# Designing an antibody Fv against an Electrothrix finger-like domain protein

The target is the MJ0042 family finger-like domain-containing protein from Electrothrix.

Target sequence: MENKPAKPKIDFEIDDNANAALVISCGNCSTATKIPSEELSPDSHIKCSGCNYAFEITADDITAIKQYLDDAKKML

Starting Fv, numbered sequentially along each chain: VH: EVQLVESGGGLVQPGGSLRLSCAASGFTLSKYVMHWVRQAPGKGLEWVASILLRRGRTSYADSVKGRFTISADTSKNTAYLQMNSLRAEDTAVYYCARTGPGTIRIFSTPYIPYWGQGTLVTVSS VL: DIQMTQSPSSLSASVGDRVTITCRASQSIPFFVAWYQQKPGSAPSLLIYSAFGLQSGVPSRFSGSRSGTDFTLTISSLQPEDFATYYCQQQESFTIFTFGQGTKVEIK

Predicted complex (target, then binder):
């Protein structure tokens, strides 16, 4: 099995306590992975929990995701 | 189930005004970001305006700032685009559009899966 | 503000061809890029979201990719129903976004 990147399908979730999370669905196996925003860092190596392939997500993407989630909290 | 129906298009002279309506059904309008997107005949898509009603946030393309106003009436589940000081270059089909499938707690970012059929605005002498 | 420069503006291809359409962002942006198909007389329909995600009901011959500031839509084997105009779209915030100028795909 080749070690090729998984294509992410991105959603976001914010609960009643303003806890934000990234929700990533795997383009390979459709398994959803939910990652709290405070656990995201530019050094994160996010893998699909179903097929274990690494997602095609860069450090700059993670930084932008965190900023987007922070902005989203302000809109609740 | 989600439906967006635009109305209010028509022929108007330069300098005139027109109000477009977007009647929404199958969802509560105030829970989503709503957009107006226009397309001049034979041209590409151009974003015009957006509203997030819950926070009173609106945004406009530079080409329409000061002339167009986006609003909504939650009791009618309807969004509006008030267009003033119309110019020939405002001639286009105007589409009403809604953000992706999440609720207010699940933001669907940078895509628009729901579009109305469009309403034609013609600005001509 | 961010501009999306789409190329080519039009192309002609045969059924079965591999077709590639590119949008270049004027600056580095995250993968919040979508692709739409529009047939004459109809509203646009979503194909790809977040650069890579295939919308439900969209054939698997469509795919999205990214290299630097270049975002690409690929049709691996062009079908007659793929004759349409394609647009990329970038979102700067919840309420501000930009379309590319479009690519018309014509069947030879």
């Amino acid at each position: 099995m080749e070690n090729k990147p998984a294509k992410p399908k991105i959603d976001f979730e914010i609960d009643d306590n303003a806890n934000a999370a990234l929700v990533i669905s795997c383009g390979n196996c459709s398994t959803a992975t939910k990652i709290p925003s405070e656990e995201l860092s530019p050094d994160s190596h996010i893998k699909c929990s179903g097929c274990n392939y690494a997602f095609e997500i860069t450090a700059d993407d993670i930084t932008a995701i965190k900023q987007y989630l922070d902005d989203a909290k302000k809109m609740l | 189930e989600v439906q967006l129906v635009e109305s209010g298009g028509g022929l108007v002279q330069p300098g005139g005004s027109l109000r477009l309506s977007c009647a929404a059904s199958g969802f509560t309008l105030s829970k989503y970001v709503m957009h107006w997107v226009r397309q001049a005949p034979g041209k590409g898509l151009e974003w015009v305006a957006s509203i997030l009603l819950r926070r009173g946030r609106t945004s406009y393309a530079d080409s329409v700032k000061g002339r167009f106003t986006i609003s909504a009436d939650t009791s009618k589940n309807t969004a509006y685009l008030q267009m003033n000081s119309l110019r020939a270059e405002d001639t286009a089909v105007y589409y009403c559009a809604r953000t992706g499938p999440g609720t207010i707690r699940i933001f669907s970012t940078p895509y628009i899966p729901y579009w109305g059929q469009g309403t034609l605005v013609t600005v001509s002498s | 503000d961010i501009q999306m420069t789409q190329s080519p503006s039009s192309l002609s291809a045969s059924v079965g061809d591999r077709v590639t359409i590119t949008c270049r962002a004027s600056q580095s942006i995250p993968f919040f890029v979508a692709w739409y198909q529009q047939k004459p007389g109809s509203a646009p329909s979503l194909l790809i979201y977040s650069a890579f995600g295939l919308q439900s009901g969209v054939p698997s011959r469509f795919s999205g990719s990214r290299s630097g500031t270049d975002f690409t839509l690929t049709i691996s084997s062009l079908q007659p129903e793929d004759f349409a105009t394609y647009y990329c779209q970038q979102q700067e915030s919840f309420t501000i976004f930009t379309f590319g100028q479009g690519t018309k795909v014509e069947i030879k």

Every structure and outcome here is a prediction, with no experimental measurement behind it.

1. Does heavy-chain R54K+F107L+S108E hurt binding? Yes, it is predicted to, so the starting design remains the template. Phe107 in CDR-H3 rests against target Leu76, and Arg54 in CDR-H2 grazes it, but neither replacement holds a contact. Glu108 gains a backbone hydrogen bond to target Tyr68, while light-chain Tyr49 leaves target Lys9. The new bond apparently cannot repay the lost packing.

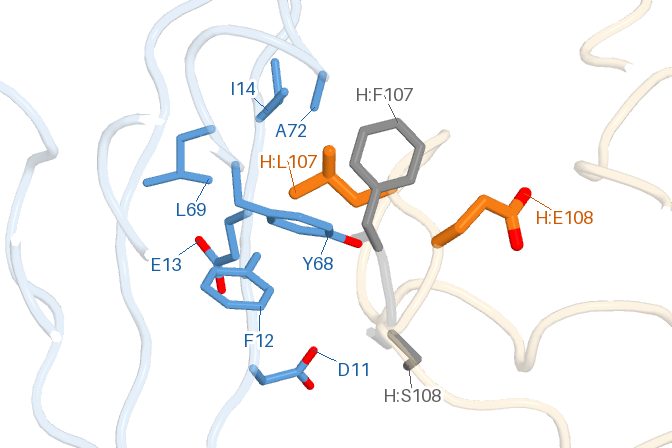
Heavy-chain F107L+S108E near target Phe12, Ile14 and Tyr68, with old side chains gray, new ones orange and target residues blue. Each close-up shows one of several predicted models, with close polar atoms joined by dashes; a bond that most other predictions lack is treated as absent in the text.

2. Would light-chain P30G+F31W+F52Y count as affinity maturation? No, it erodes predicted affinity. In CDR-L1, Trp31 keeps target Ile10, Ile57 and Ile65 but loses Pro8 and Asp61, and Gly30 only brushes target Ala64, where proline packs. Tyr52 in CDR-L2 keeps target Lys7 but drops Pro8 and Glu56. Larger aromatics may fit poorly here, or glycine may loosen the loop.

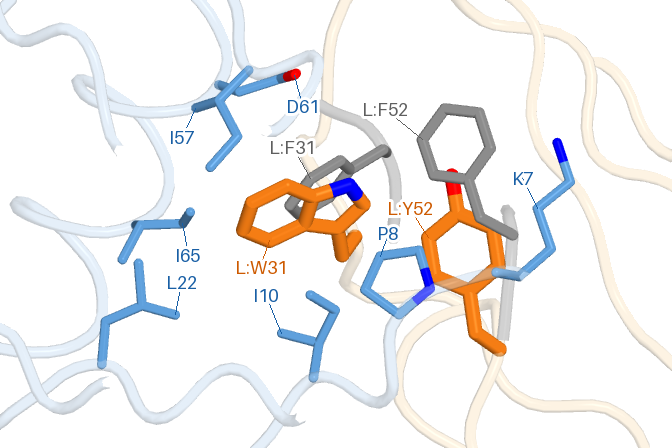
Light-chain F31W+F52Y with target Lys7, Pro8, Ile10, Ile57, Asp61 and Ile65.

3. Which way does binding move with heavy-chain R57Q and light-chain F31Y+F94Y? Downward: modelled binding deteriorates. Gln57 still touches target Met75. Tyr31 gains a hydrogen bond to the backbone of target Glu56 but gives up Ile57, Asp61 and Ile65, and Tyr94 in CDR-L3 loses target Ala72. Added hydroxyls probably suit these largely nonpolar patches poorly.

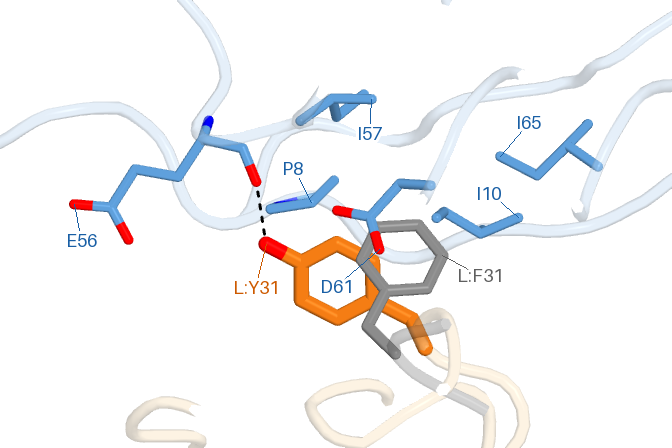
Light-chain F31Y with target Pro8, Ile10, Glu56, Ile57 and Ile65.

4. Is heavy-chain I106V+F107G with light-chain E92Y expected to increase affinity? Yes, an increase is expected, and this becomes the template. Where Glu92 has no lasting contact, Tyr92 lies against Ala64 and Tyr68 of the target helix and hydrogen-bonds to the Ala64 backbone. Gly107 largely releases target Leu76, but heavy-chain Leu52 moves there from Met75, and heavy-chain Ile104 reaches target Ile14. Both the new ring and the slimmer CDR-H3 may contribute.

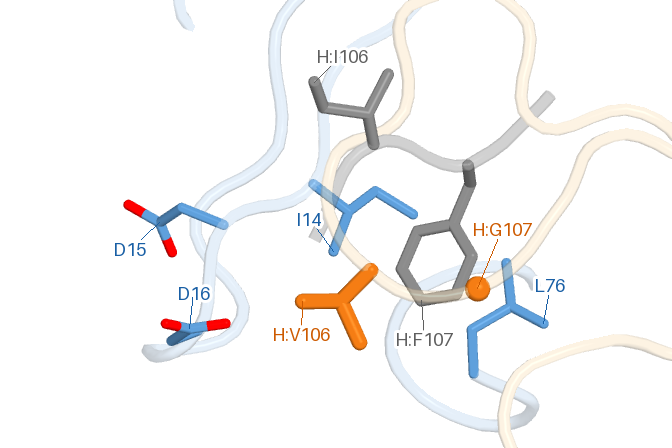
Heavy-chain I106V+F107G near target Ile14, Asp16 and Leu76, with the old binder laid onto the new pose.

5. Is heavy-chain T103D with light-chain F32L+Y92F likely to make the binder stickier? No, it is predicted to be less sticky. Asp103 loses threonine's contact with target Asp11 and its bond to the Phe12 backbone, perhaps through charge repulsion. Phe92 lacks the hydroxyl to bond to target Ala64, while Leu32 retains target Phe12 and Tyr68. The pose also shifts, making blame hard to assign.

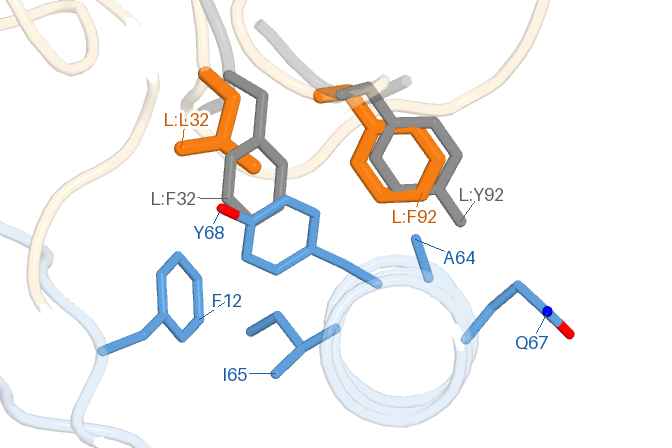
Light-chain F32L+Y92F with target Phe12, Ala64 and Tyr68.

6. Does heavy-chain T103V+P110L hurt binding? No, predicted binding is essentially unchanged, and the template stays. Val103 also gives up target Asp11 and Phe12, but heavy-chain Val106 now pairs with the Phe12 backbone, which may compensate. Leu110 meets target Tyr68 as proline does. The threonine's contacts therefore seem replaceable.

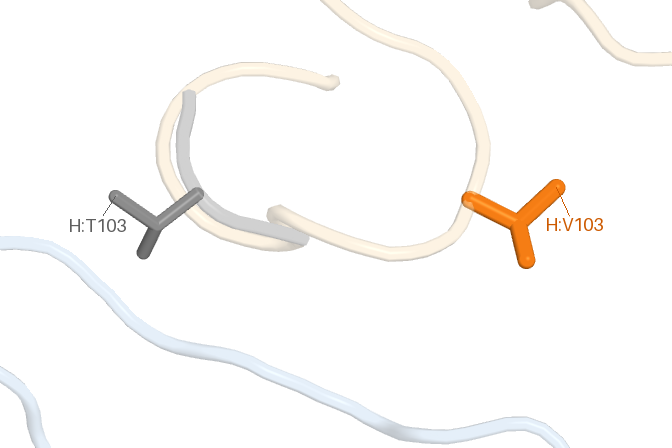
Heavy-chain T103V, with the old binder laid onto the new pose and no target residue near enough to draw.

7. Would heavy-chain L52E with light-chain F94Y mature affinity? No, computed affinity erodes. Glu52 loses leucine's hold on target Leu76, and Tyr94 loses target Asp71 and Leu76. Both mutations bring polar groups toward the target's hydrophobic last residues, a plausible reason for the decline.

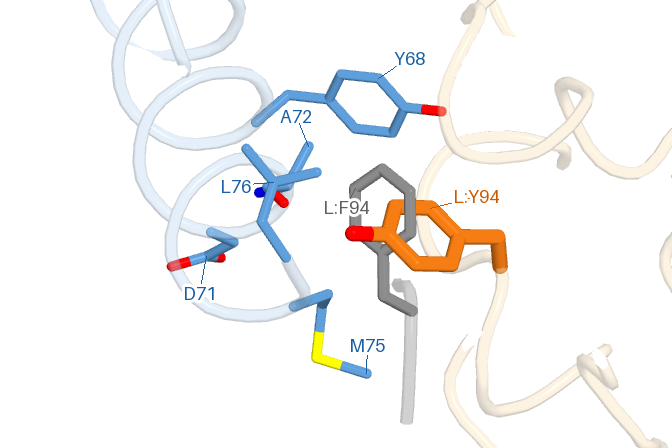
Light-chain F94Y with target Tyr68, Asp71, Ala72, Met75 and Leu76.

8. In which direction does light-chain F32S+F94D take binding? Steeply downward, by prediction. In the template, Phe32 covers target Phe12 and Tyr68, and Phe94 spans target Tyr68, Asp71, Ala72, Met75 and Leu76. The variant cannot be placed reliably, so its contacts are unknown. Removing both rings and putting an acid near Asp71 could explain the drop.

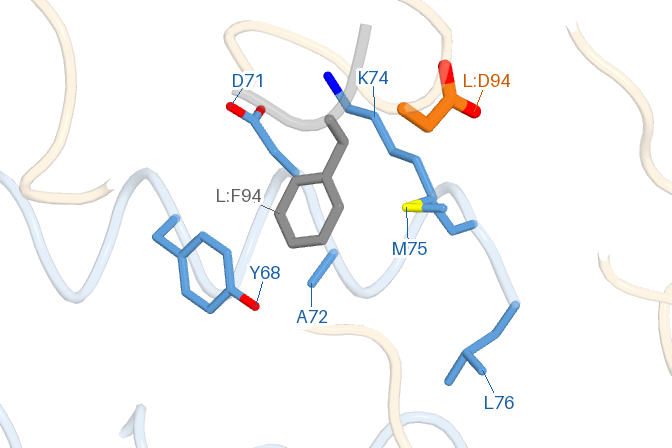
Light-chain F94D with target Tyr68, Asp71, Ala72 and Met75.

9. Is heavy-chain S108G with light-chain F32N+G53T expected to raise affinity? Yes, a rise is expected, and all three mutations join the template. Thr53 gives CDR-L2 a contact with target Lys9 that glycine lacks. Gly108 has no stable contact, but its flexibility may help heavy-chain Thr103 form its new backbone bond with target Ile14. Asn32 only skims target Phe12 and Tyr68, so a ring there appears dispensable.

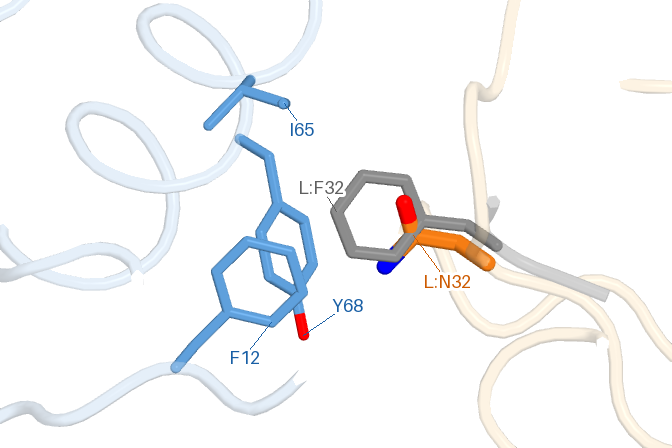
Light-chain F32N with target Phe12, Ile65 and Tyr68.

10. Is heavy-chain L52E+R55I likely to make the binder stickier? No, it is modelled as far less sticky. Leu52 and Arg55 both press on target Leu76, and Arg55 also hydrogen-bonds to its backbone. Neither replacement keeps hold of the target. This suggests that the CDR-H2 grip on Leu76 matters, though neither mutation is tested alone.

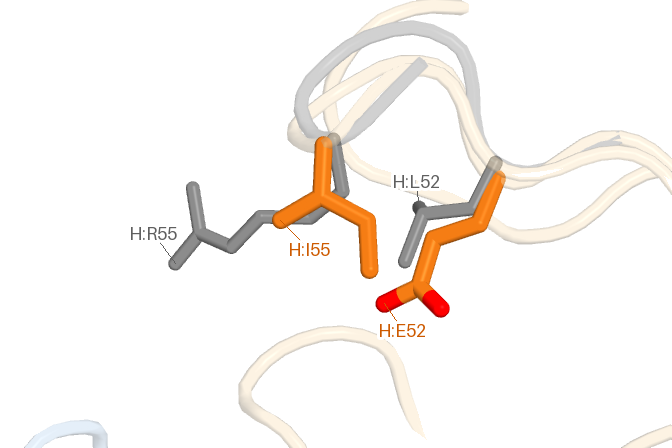
Heavy-chain L52E+R55I, with the old binder laid onto the new pose and no target residue within drawing range.

11. Would heavy-chain P110T with light-chain Q91G be an affinity-maturing change? Yes, predicted affinity matures, and the pair is carried forward. Thr110 settles against target Tyr68, which proline now only grazes, while position 91 stays marginal. Heavy-chain Arg54 and Arg55 gain bonds to the backbones of target Leu76 and Lys74, and backbone pairing with target Ile14 passes from heavy-chain Thr103 to Ile104. Freer loops may seat themselves better.

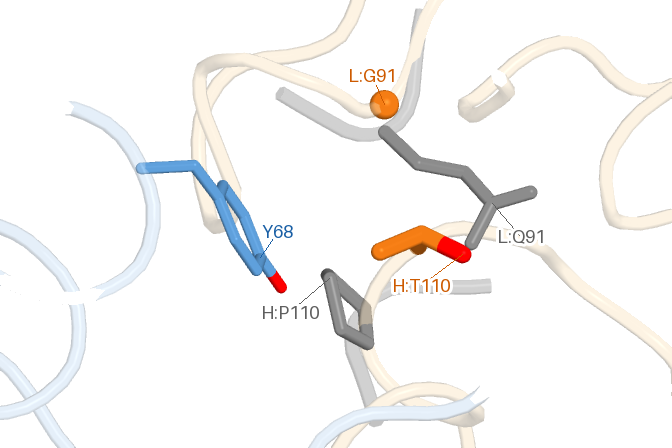
Heavy-chain P110T and light-chain Q91G with target Tyr68.

12. Does light-chain P30L+T53S hurt binding? Yes, the predicted damage is large. Leu30 trades target Asp61 for Tyr68, and Ser53, lacking threonine's methyl, scarcely reaches target Lys9. CDR-H3 contacts also rearrange, with heavy-chain Val106 gaining target Tyr68 as Thr110 loses it. Proline may help shape CDR-L1, but the contacts do not explain so large a loss.

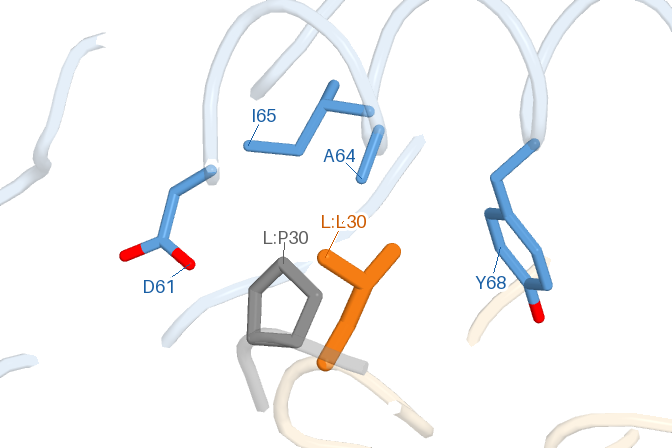
Light-chain P30L with target Asp61, Ala64, Ile65 and Tyr68.

13. Which way does heavy-chain G102L+I112F move binding? Upward: computed binding improves, giving a new template. Leu102 packs against target Leu76, which glycine hardly reaches, and light-chain Thr95 picks up target Met75. Extra nonpolar cover for the target's end is the likeliest reason. Position 112 has no lasting target contact before or after, though it could act indirectly.

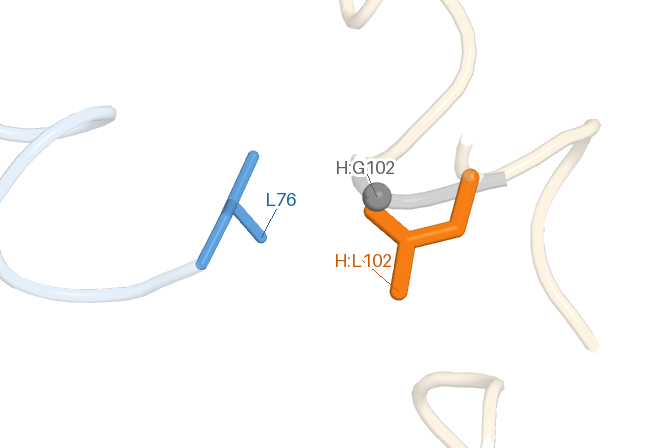
Heavy-chain G102L with target Leu76.

14. Is heavy-chain R54I with light-chain F31L+F52W expected to increase affinity? No, a decrease is expected. Ile54 loses arginine's hydrogen bond to the backbone of target Leu76, and the smaller Leu31 keeps target Ile10 but not Ile57. Trp52 retains target Lys7 and Pro8 and adds a bond to the Pro8 backbone, apparently too little to compensate.

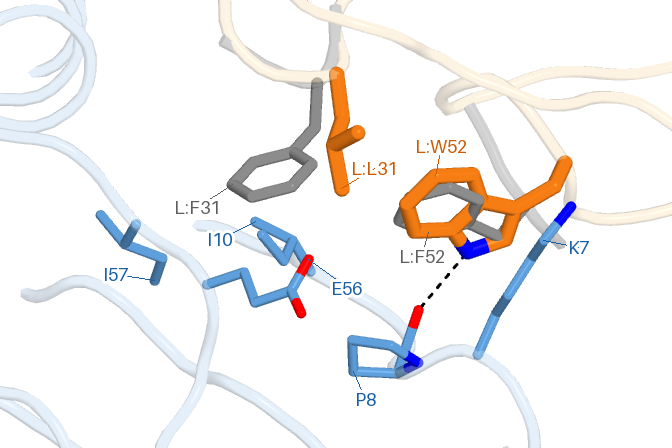
Light-chain F31L+F52W with target Lys7, Pro8, Ile10 and Ile57.

15. Is heavy-chain T109P with light-chain N32F likely to make the binder stickier? No, it is predicted to be much less sticky. Phe32 regains target Phe12 and Tyr68, and Pro109 keeps target Leu76. However, heavy-chain Ile104 loses its backbone bond with target Ile14, and heavy-chain Val106 leaves target Phe12 and Ile14. Proline may bend CDR-H3 away from this strand, or the restored ring may crowd it out.

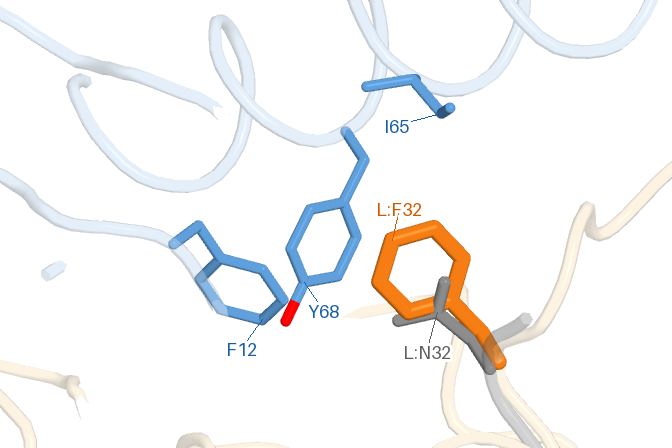
Light-chain N32F with target Phe12, Ile65 and Tyr68.

The best design is the template from trial 13, predicted to bind far better than the start, with a confidently modelled interface. It carries heavy-chain G102L+I106V+F107G+S108G+P110T+I112F and light-chain F32N+G53T+Q91G+E92Y.

Final sequence: VH: EVQLVESGGGLVQPGGSLRLSCAASGFTLSKYVMHWVRQAPGKGLEWVASILLRRGRTSYADSVKGRFTISADTSKNTAYLQMNSLRAEDTAVYYCARTGPLTIRVGGTTYFPYWGQGTLVTVSS VL: DIQMTQSPSSLSASVGDRVTITCRASQSIPFNVAWYQQKPGSAPSLLIYSAFTLQSGVPSRFSGSRSGTDFTLTISSLQPEDFATYYCQQGYSFTIFTFGQGTKVEIK

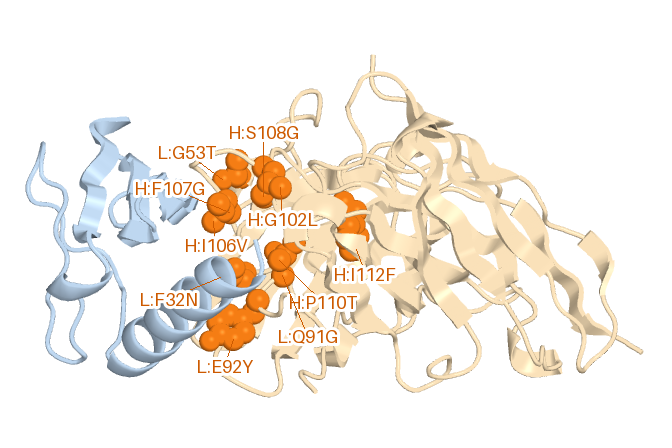
The whole final complex, with the target pale blue, the binder pale orange and side chains that differ from the start as orange spheres.

What does this target want from a binder? The mutations come in groups, so single-position preferences are inferences. At target Met75 and Leu76, the predictions favor nonpolar cover from heavy-chain Leu52 and Leu102 and light-chain Phe94, with heavy-chain Arg54, Arg55 and Arg57 bonding to the nearby backbone. Along the target strand from Asp11 to Ile14, they favor backbone pairing through heavy-chain Ile104 and Val106, followed by glycines at 107 and 108.

On the light chain, they favor Tyr92 and Pro30 against the target helix, Phe31 against target Ile10 and Ile57, and Phe52 and Thr53 along target Lys7 to Lys9. A small polar asparagine suffices at light-chain 32.

They disfavor designs that replace light-chain Phe31 or Phe94, even with another aromatic, or that remove light-chain Pro30. On the heavy chain, the mutations to be wary of are acids at 52 or 103, isoleucine at 54 or 55, and proline at 109.